The binder covers a mostly helical surface of the bleomycin resistance protein from Actinomycetota, where charged side chains flank a small nonpolar patch.

Target sequence: MMRRAFPVIYTRDVERAVDFYAGLLGFEEQYRFPAHGEAGYVGLRRDQADLGIVHESSPQQMIGATMGDGPRFELFVYVDDVDASIESMRTAGVTVLRAADDMPWGERVASVSDPDGNPVTLAAPTAASLP

Starting antibody Fv: VH: QVQLQESGAELVRPGASVKLSCKASGYTFTSATMNWVKQRPGQGLEWIGNIYPGDGETNYNQKFKDKATLTVDKSSNTAYIQLSSPTSEDSAVYYCTRGQNGRSYWGQGTTLTVSA VL: DIQLTQSPALMSASPGEKVTMTCSASSSVDLLYWYQQKPRSSPKPWIYLTSRLASGVPARFSGSGSGTSYSLTISSMEAEDAATYYCQQITGSLITFGGGTKLELK

The predicted pose of the binder on its target:
Amino acid sequence: MMRRAFPVIYTRDVERAVDFYAGLLGFEEQYRFPAHGEAGYVGLRRDQADLGIVHESSPQQMIGATMGDGPRFELFVYVDDVDASIESMRTAGVTVLRAADDMPWGERVASVSDPDGNPVTLAAPTAASLP
Amino acid sequence: QVQLQESGAELVRPGASVKLSCKASGYTFTSATMNWVKQRPGQGLEWIGNIYPGDGETNYNQKFKDKATLTVDKSSNTAYIQLSSPTSEDSAVYYCTRGQNGRSYWGQGTTLTVSA
Amino acid sequence: DIQLTQSPALMSASPGEKVTMTCSASSSVDLLYWYQQKPRSSPKPWIYLTSRLASGVPARFSGSGSGTSYSLTISSMEAEDAATYYCQQITGSLITFGGGTKLELK
């Protein structure tokens, strides 16, 4: 039997998070609950990677969790063109945390903030590292 | 919530420079690009240009490059458009607009009338 | 510069009719938006990021497309939908608007 794991992001606003991950980063919505009206959570997929989006009240209610300070994780998303993606996202009002730069390991990377302040790094191979 | 408050209607004589303002609130002013849009009566929307308040970088529609100058005042969270040597063709509504994580927000518009 | 061509420039629809209007780009665009504007009013964000409805937009509206070809659809025309609709694109630092489609109630 096949088993899988995936991250679930806690958000202050489910639809704003979906704007970012589905609308700007190309994740595809798989399901939502409730199906009509304001969703409490949304399941997303990009290729074979699943990502869950849930309102932050859920972990507060289910396990008494207080939302944490600062990031302990980041999402790493490969894109076709880091510079083009960053520039269009900046024009659309996404906060850029780090401008595009070539890394010693052969990738060009840039970092943006999602609507809740979670860092997301966009990456692509540098031209020098392509076959 | 993002709010954009534009300055009030202006009536100017031809050739008298004019400066319109757009005060922003509800977000970090320096983290997002501010755009300006022109609409003449009964006509469509024309993008004039934008400015990134973080570093003052500007981009202009070539049509407006010699007409409009975009600036910001970070201390007051205000963006400005200055129109040089106004003519009757500059009579229009001027909007400021910006994004927030992919959504779009618009000011109420400022009507500029350039008298004959 | 990327040019946006909206078709048709003018159209009419009766209540209950399906309405489709298009926005064609001269080259591939990154982000696409639609605005509704009524006389003596500012443009209102209507559809953002191709297919996402702005707050308060009725569910009868939808947006679709990719690359150079985009559309706005009204599944069942209502009188309040009579307006001019503009598309807008973002690619890099630059923004372009389409010429608009005026939708009238027949």

Binder residues carry the prefix H: (heavy) or L: (light), target residues have none, and numbering is sequential along each chain. All structures and binding changes are computational predictions, not experimental observations. Each mutant is built on the incumbent, the best design so far.

## Mutant 1

Problem: How do H:Y52R, H:Q100L and L:T91I affect the thermodynamic favourability of binding?

Solution: It is predicted to fall sharply, so the starting design stays. There, H:Y52 rests against R90, H:Q100 shares a backbone hydrogen bond with A92, and L:T91 grazes S88. The mutant cannot be placed reliably. Arginine might repel R90, but the edits' effects are inseparable here.

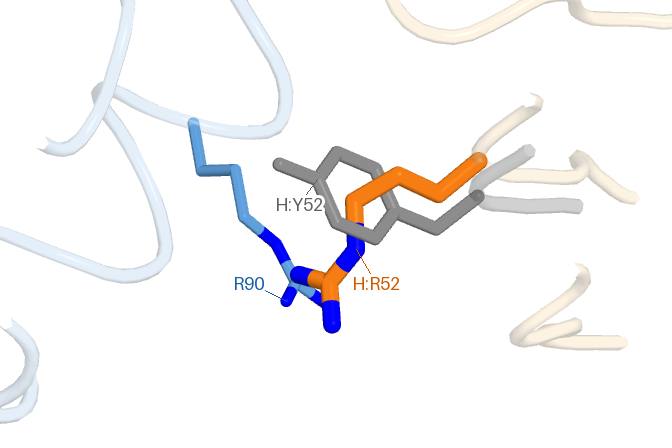
H:Y52R is overlaid on the earlier pose near R90, with the old side chain gray, the new one orange and target residues blue. Only one of the repeated predictions is pictured each time, with dashes for its possible hydrogen bonds; a bond that most other predictions lack is treated as absent in the text.

## Mutant 2

Problem: Is H:Q100L alone worse at binding than the incumbent?

Solution: Yes, far worse by prediction, and it is discarded. This CDR-H3 edit suffices to leave the binding geometry uncertain. Glutamine's bond to A92 uses backbone atoms that leucine also has, so that contact does not explain the loss.

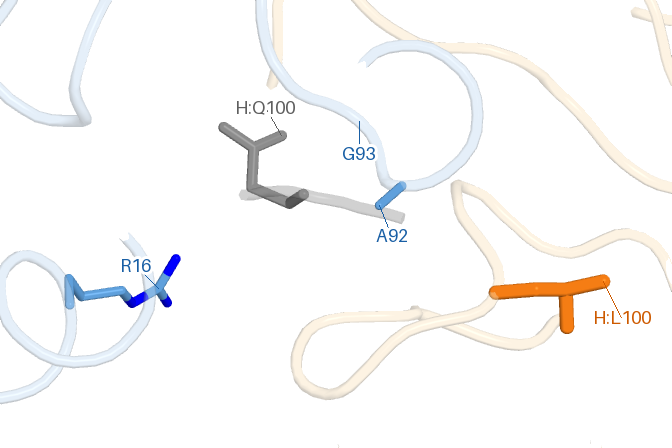
H:Q100L is overlaid on the earlier pose near R16, A92 and G93.

## Mutant 3

Problem: Would L:Y33L with L:R52K bind more weakly or more strongly than the incumbent?

Solution: More weakly, the model predicts, so neither is kept. L:Y33L removes a faint touch on A92. In CDR-L2, lysine retains arginine's salt bridges to E15 and D19 but not its packing against V18 and D19, suggesting that charge alone is insufficient. Elsewhere, H:N101 loses G93 and P115, and L:I90 loses S88.

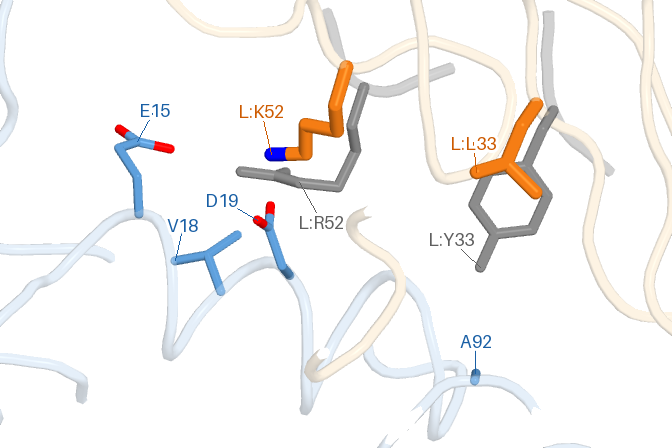
L:R52K and L:Y33L appear with E15, V18, D19 and A92.

## Mutant 4

Problem: How should H:G99L with H:Q100E rank against the incumbent?

Solution: Above it in predicted binding, and both edits carry forward. Glycine only brushes A92 and G93, whereas leucine packs against A92, plausibly burying its methyl group. H:E100 gives up the backbone bond to A92 but lies near R16, whose charge may suit it. Neither edit can take sole credit.

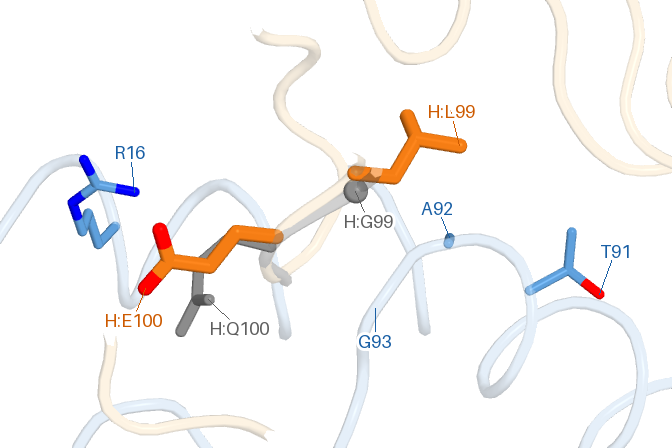
H:G99L and H:Q100E appear with R16, T91, A92 and G93.

## Mutant 5

Problem: What does L:Y48H do to the favourability of binding?

Solution: The computed favourability is about unchanged, and the incumbent stays. The framework tyrosine lies against D19 and hydrogen-bonds to it, while the shorter histidine makes no lasting contact. D19 also pairs with H:R103 and L:R52, which may cushion the loss.

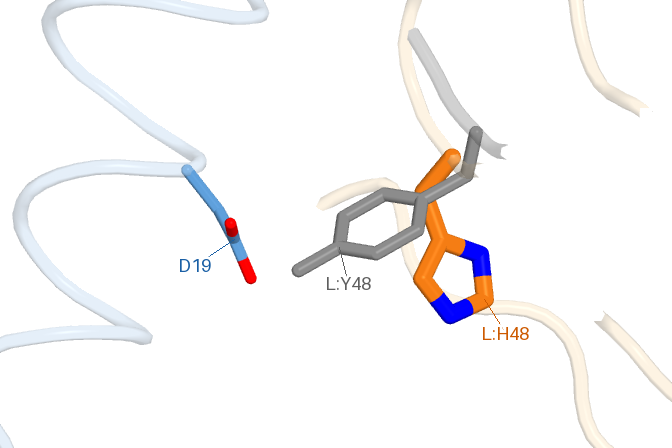
L:Y48H is shown with D19.

## Mutant 6

Problem: Is H:E100R with L:I90T worse at binding than the incumbent?

Solution: Yes, it is predicted to be much worse and is dropped. In the incumbent, H:E100 skims R16, A92 and G93, while L:I90 covers T91 and A92. No dependable pose emerges for the mutant, so repulsion from R16 and lost nonpolar packing are only possible causes.

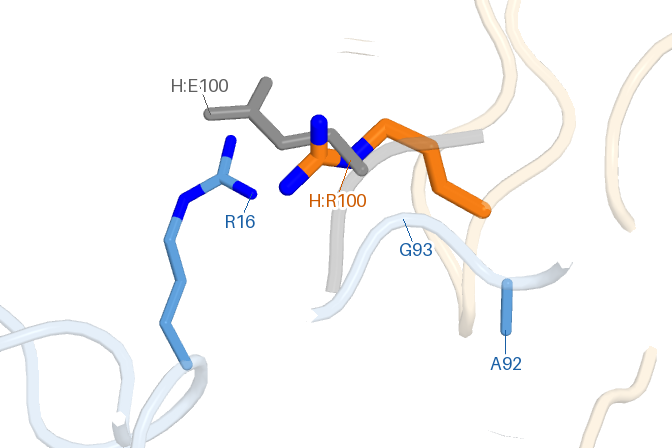
H:E100R is overlaid on the earlier pose near R16, A92 and G93.

## Mutant 7

Problem: Would L:Y48L, L:G92I and L:I95A together weaken or strengthen binding?

Solution: Weaker binding is expected, so the incumbent stands. L:L48 cannot replace tyrosine's hydrogen bond to D19, and the small L:A95 loses T91. L:I92 reaches R90 and keeps the backbone bond to T91, but not to S88.

The pose shifts: H:R103 gains a salt bridge to D13 and L:L31 meets T91 and A92, but H:Y52 and H:E57 release R90, and H:Y105 releases R16. The losses apparently outweigh the gains.

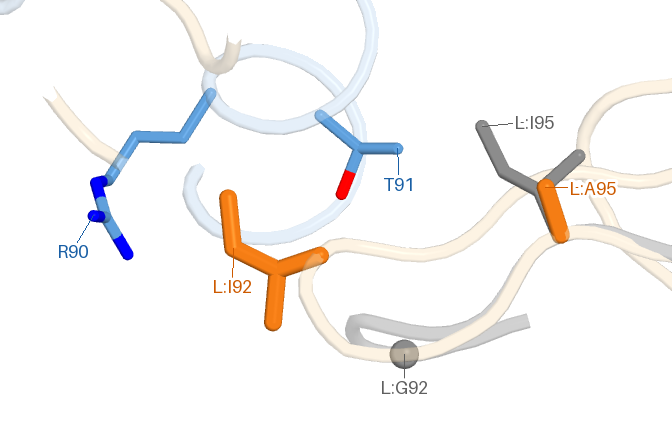
L:G92I and L:I95A appear with R90 and T91, with the old binder overlaid on the new pose.

## Mutant 8

Problem: Where should H:G102Q rank against the incumbent?

Solution: Far below in modelled binding, so glycine stays. Glutamine keeps the backbone bond to A92 and reaches L24, while L:L49 loses L24 and L:S93 gains a hydrogen bond to E87. These exchanges hardly explain so large a drop. Perhaps CDR-H3 needs glycine's small size or backbone freedom here.

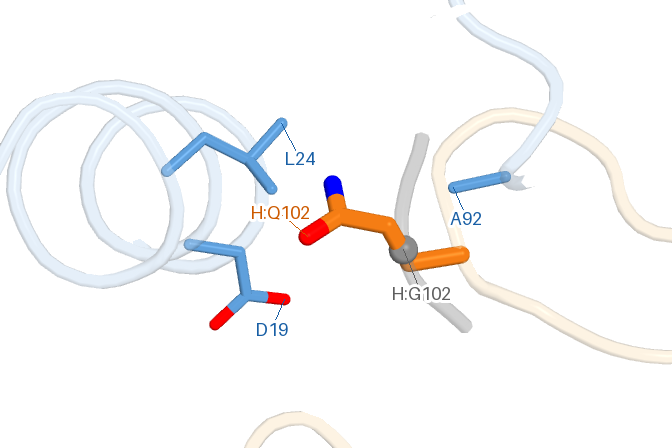
H:G102Q is shown with D19, L24 and A92.

## Mutant 9

Problem: How does L:G92K affect the favourability of binding?

Solution: Hardly at all, by prediction, and it is not adopted. In CDR-L3, lysine preserves the backbone bonds to S88 and T91 and adds packing against A84 and E87. Meanwhile, R16 trades its hydrogen bond with H:Y105 for a salt bridge with H:E100, and L:I90 loses A92. The changes may simply cancel.

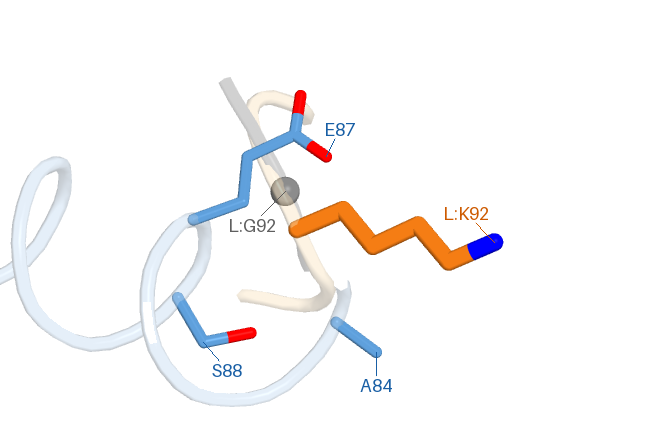
L:G92K is shown with A84, E87 and S88.

## Mutant 10

Problem: Do H:Y52I, H:L99G and L:T91S make a worse binder than the incumbent?

Solution: Yes, a far worse one in the model, and none is retained. Isoleucine scarcely reaches R90, which loses both the tyrosine's packing and its salt bridge with H:E57. H:L99G undoes the packing against A92, while L:S91 grazes S88 as threonine does. A new H:E100 salt bridge to R16 apparently cannot compensate.

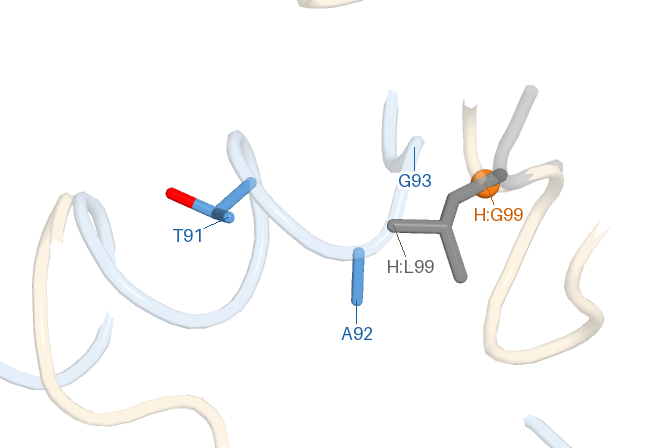
H:L99G is shown with T91, A92 and G93.

## Mutant 11

Problem: Would L:L31F bind more weakly or more strongly than the incumbent?

Solution: More strongly, by prediction, and it becomes the incumbent. At this CDR-L1 position, leucine packs only against L24, whereas phenylalanine also reaches S88, M89 and A92. Its broad ring probably fills the largely nonpolar space between these helical stretches better. L:R52 also gains a hydrogen bond to the E15 backbone, and L:S93 settles against E87.

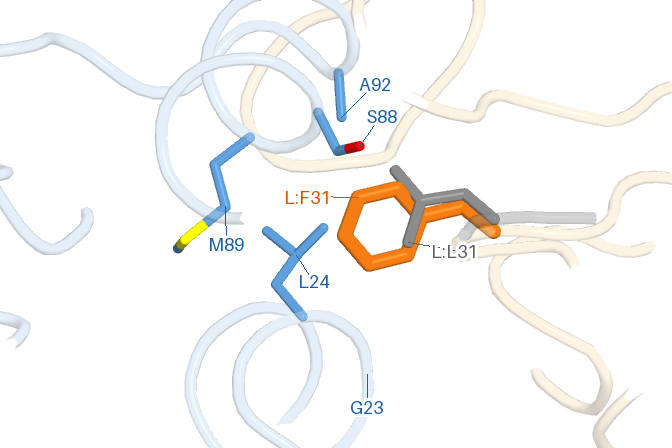
L:L31F is shown with G23, L24, S88, M89 and A92.

## Mutant 12

Problem: How should H:G102P with L:S93M rank against the incumbent?

Solution: Far below in predicted binding, so both are discarded. In the incumbent, H:G102 bonds to the A92 backbone and L:S93 hydrogen-bonds to E87. The mutant has no trustworthy pose. Proline restricts the backbone and lacks an amide hydrogen, while methionine lacks serine's hydroxyl, so either could contribute.

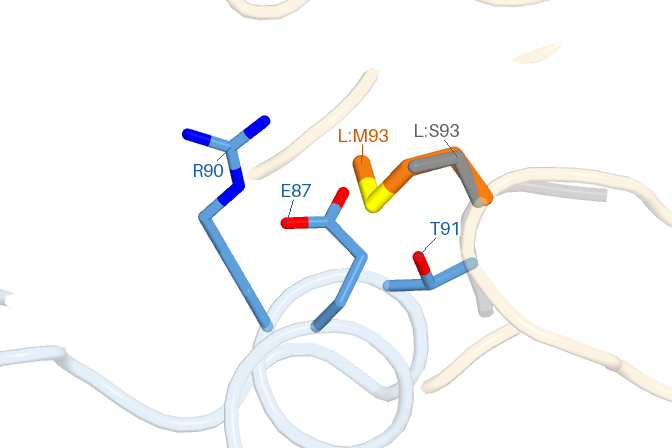
L:S93M is overlaid on the earlier pose near E87, R90 and T91.

## Mutant 13

Problem: How do H:A32Q, H:G56D and L:L32F affect the favourability of binding?

Solution: The computed favourability rises, and all three carry forward. None of the old residues contacts the target steadily, and of the new ones only H:Q32 touches it, lightly, at G93. However, H:D55 gains a salt bridge to R90. The neighbouring H:D56 might reposition CDR-H2 or add attraction to that arginine, but no edit's contribution is isolated.

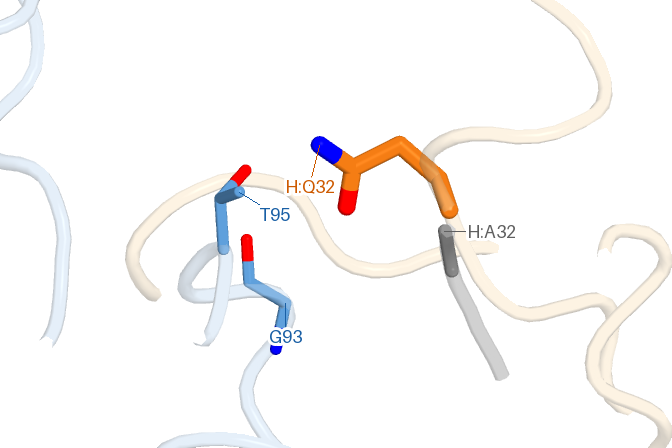
H:A32Q is shown with G93 and T95.

## Mutant 14

Problem: Is the mutant with H:R103I, H:Y105R and L:Y48T worse at binding than the incumbent?

Solution: Yes, it is expected to be worse and is set aside. Isoleucine removes a close positive charge from beside R16, but forfeits packing there and reduces the D19 salt bridge to simple packing. H:R105 and L:T48 lose the tyrosines' hydrogen bonds to R16 and D19, respectively. This charged helix seems to need polar partners that reach it.

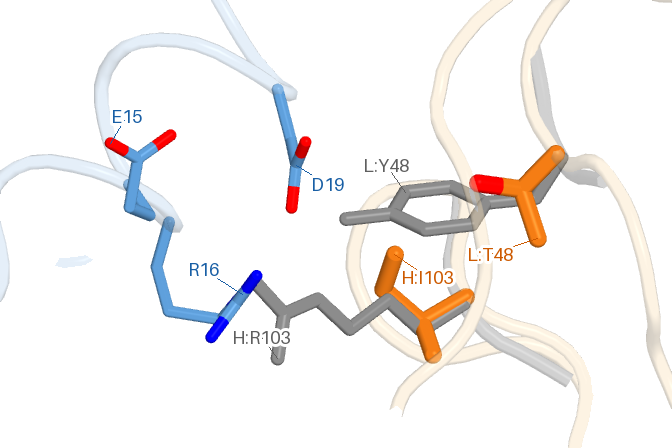
H:R103I and L:Y48T appear with E15, R16 and D19.

## Mutant 15

Problem: Would L:F31L, L:L49T and L:S93T together weaken or strengthen binding?

Solution: Much weaker binding is predicted, so the incumbent stays. L:L31 retains only L24 from the ring's contacts. L:T49 keeps G23 but loses D19 and L24, and L:T93 leaves E87 to brush T91. L:R52 also loses its bond to the E15 backbone. Thinner nonpolar coverage probably outweighs the new contacts of H:E100 with R16 and H:N101 with P115.

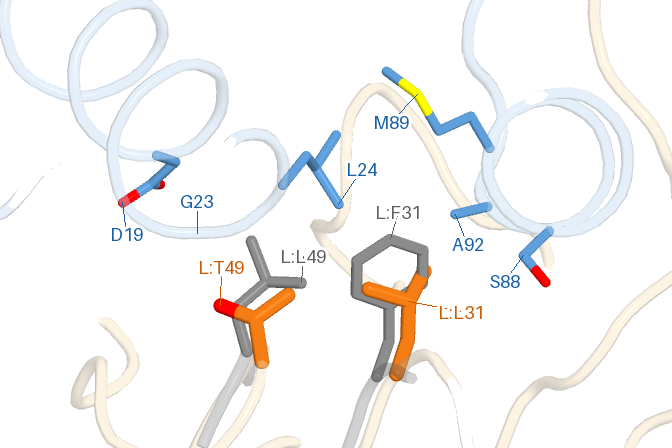
L:F31L and L:L49T appear with D19, G23, L24, S88, M89 and A92.

## What the predictions favour

The best design is mutant 13, predicted to bind far better than the start through a confidently modelled interface. It carries H:A32Q, H:G56D, H:G99L, H:Q100E, L:L31F and L:L32F.

Final sequence: VH: QVQLQESGAELVRPGASVKLSCKASGYTFTSQTMNWVKQRPGQGLEWIGNIYPGDDETNYNQKFKDKATLTVDKSSNTAYIQLSSPTSEDSAVYYCTRLENGRSYWGQGTTLTVSA VL: DIQLTQSPALMSASPGEKVTMTCSASSSVDFFYWYQQKPRSSPKPWIYLTSRLASGVPARFSGSGSGTSYSLTISSMEAEDAATYYCQQITGSLITFGGGTKLELK

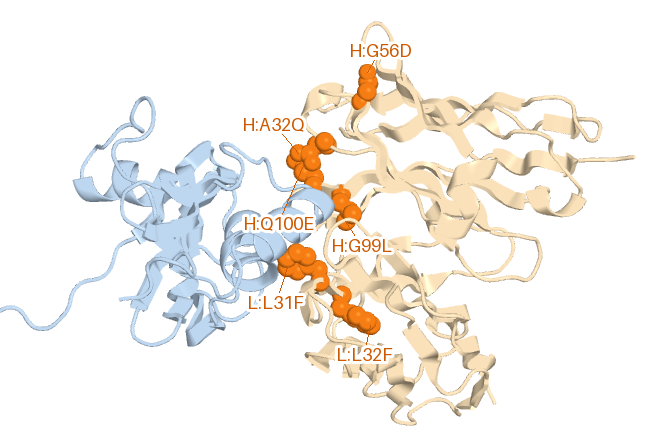
The final complex shows the target in pale blue, the binder in pale orange and the changed side chains as orange spheres.

The predictions favour substantial nonpolar side chains over L24 and the stretch from S88 to A92. The evidence is clearest for L:F31, which is joined by H:L99, L:L49, L:I90 and L:I95. H:N101 and H:G102 add backbone bonds to A92, with glycine preferred at the latter position.

On the flanks, they favour complementary charge combined with packing. H:D55, H:E57 and aromatic H:Y52 surround R90, L:R52 engages E15 and D19, and H:R103 also pairs with D19.

They argue against H:Q100L and H:G102Q and, less directly, against trimming the nonpolar side chains or removing the partners of R90. L:Y48H and L:G92K are tolerated without clear benefit. Added contacts appear most useful when existing ones survive.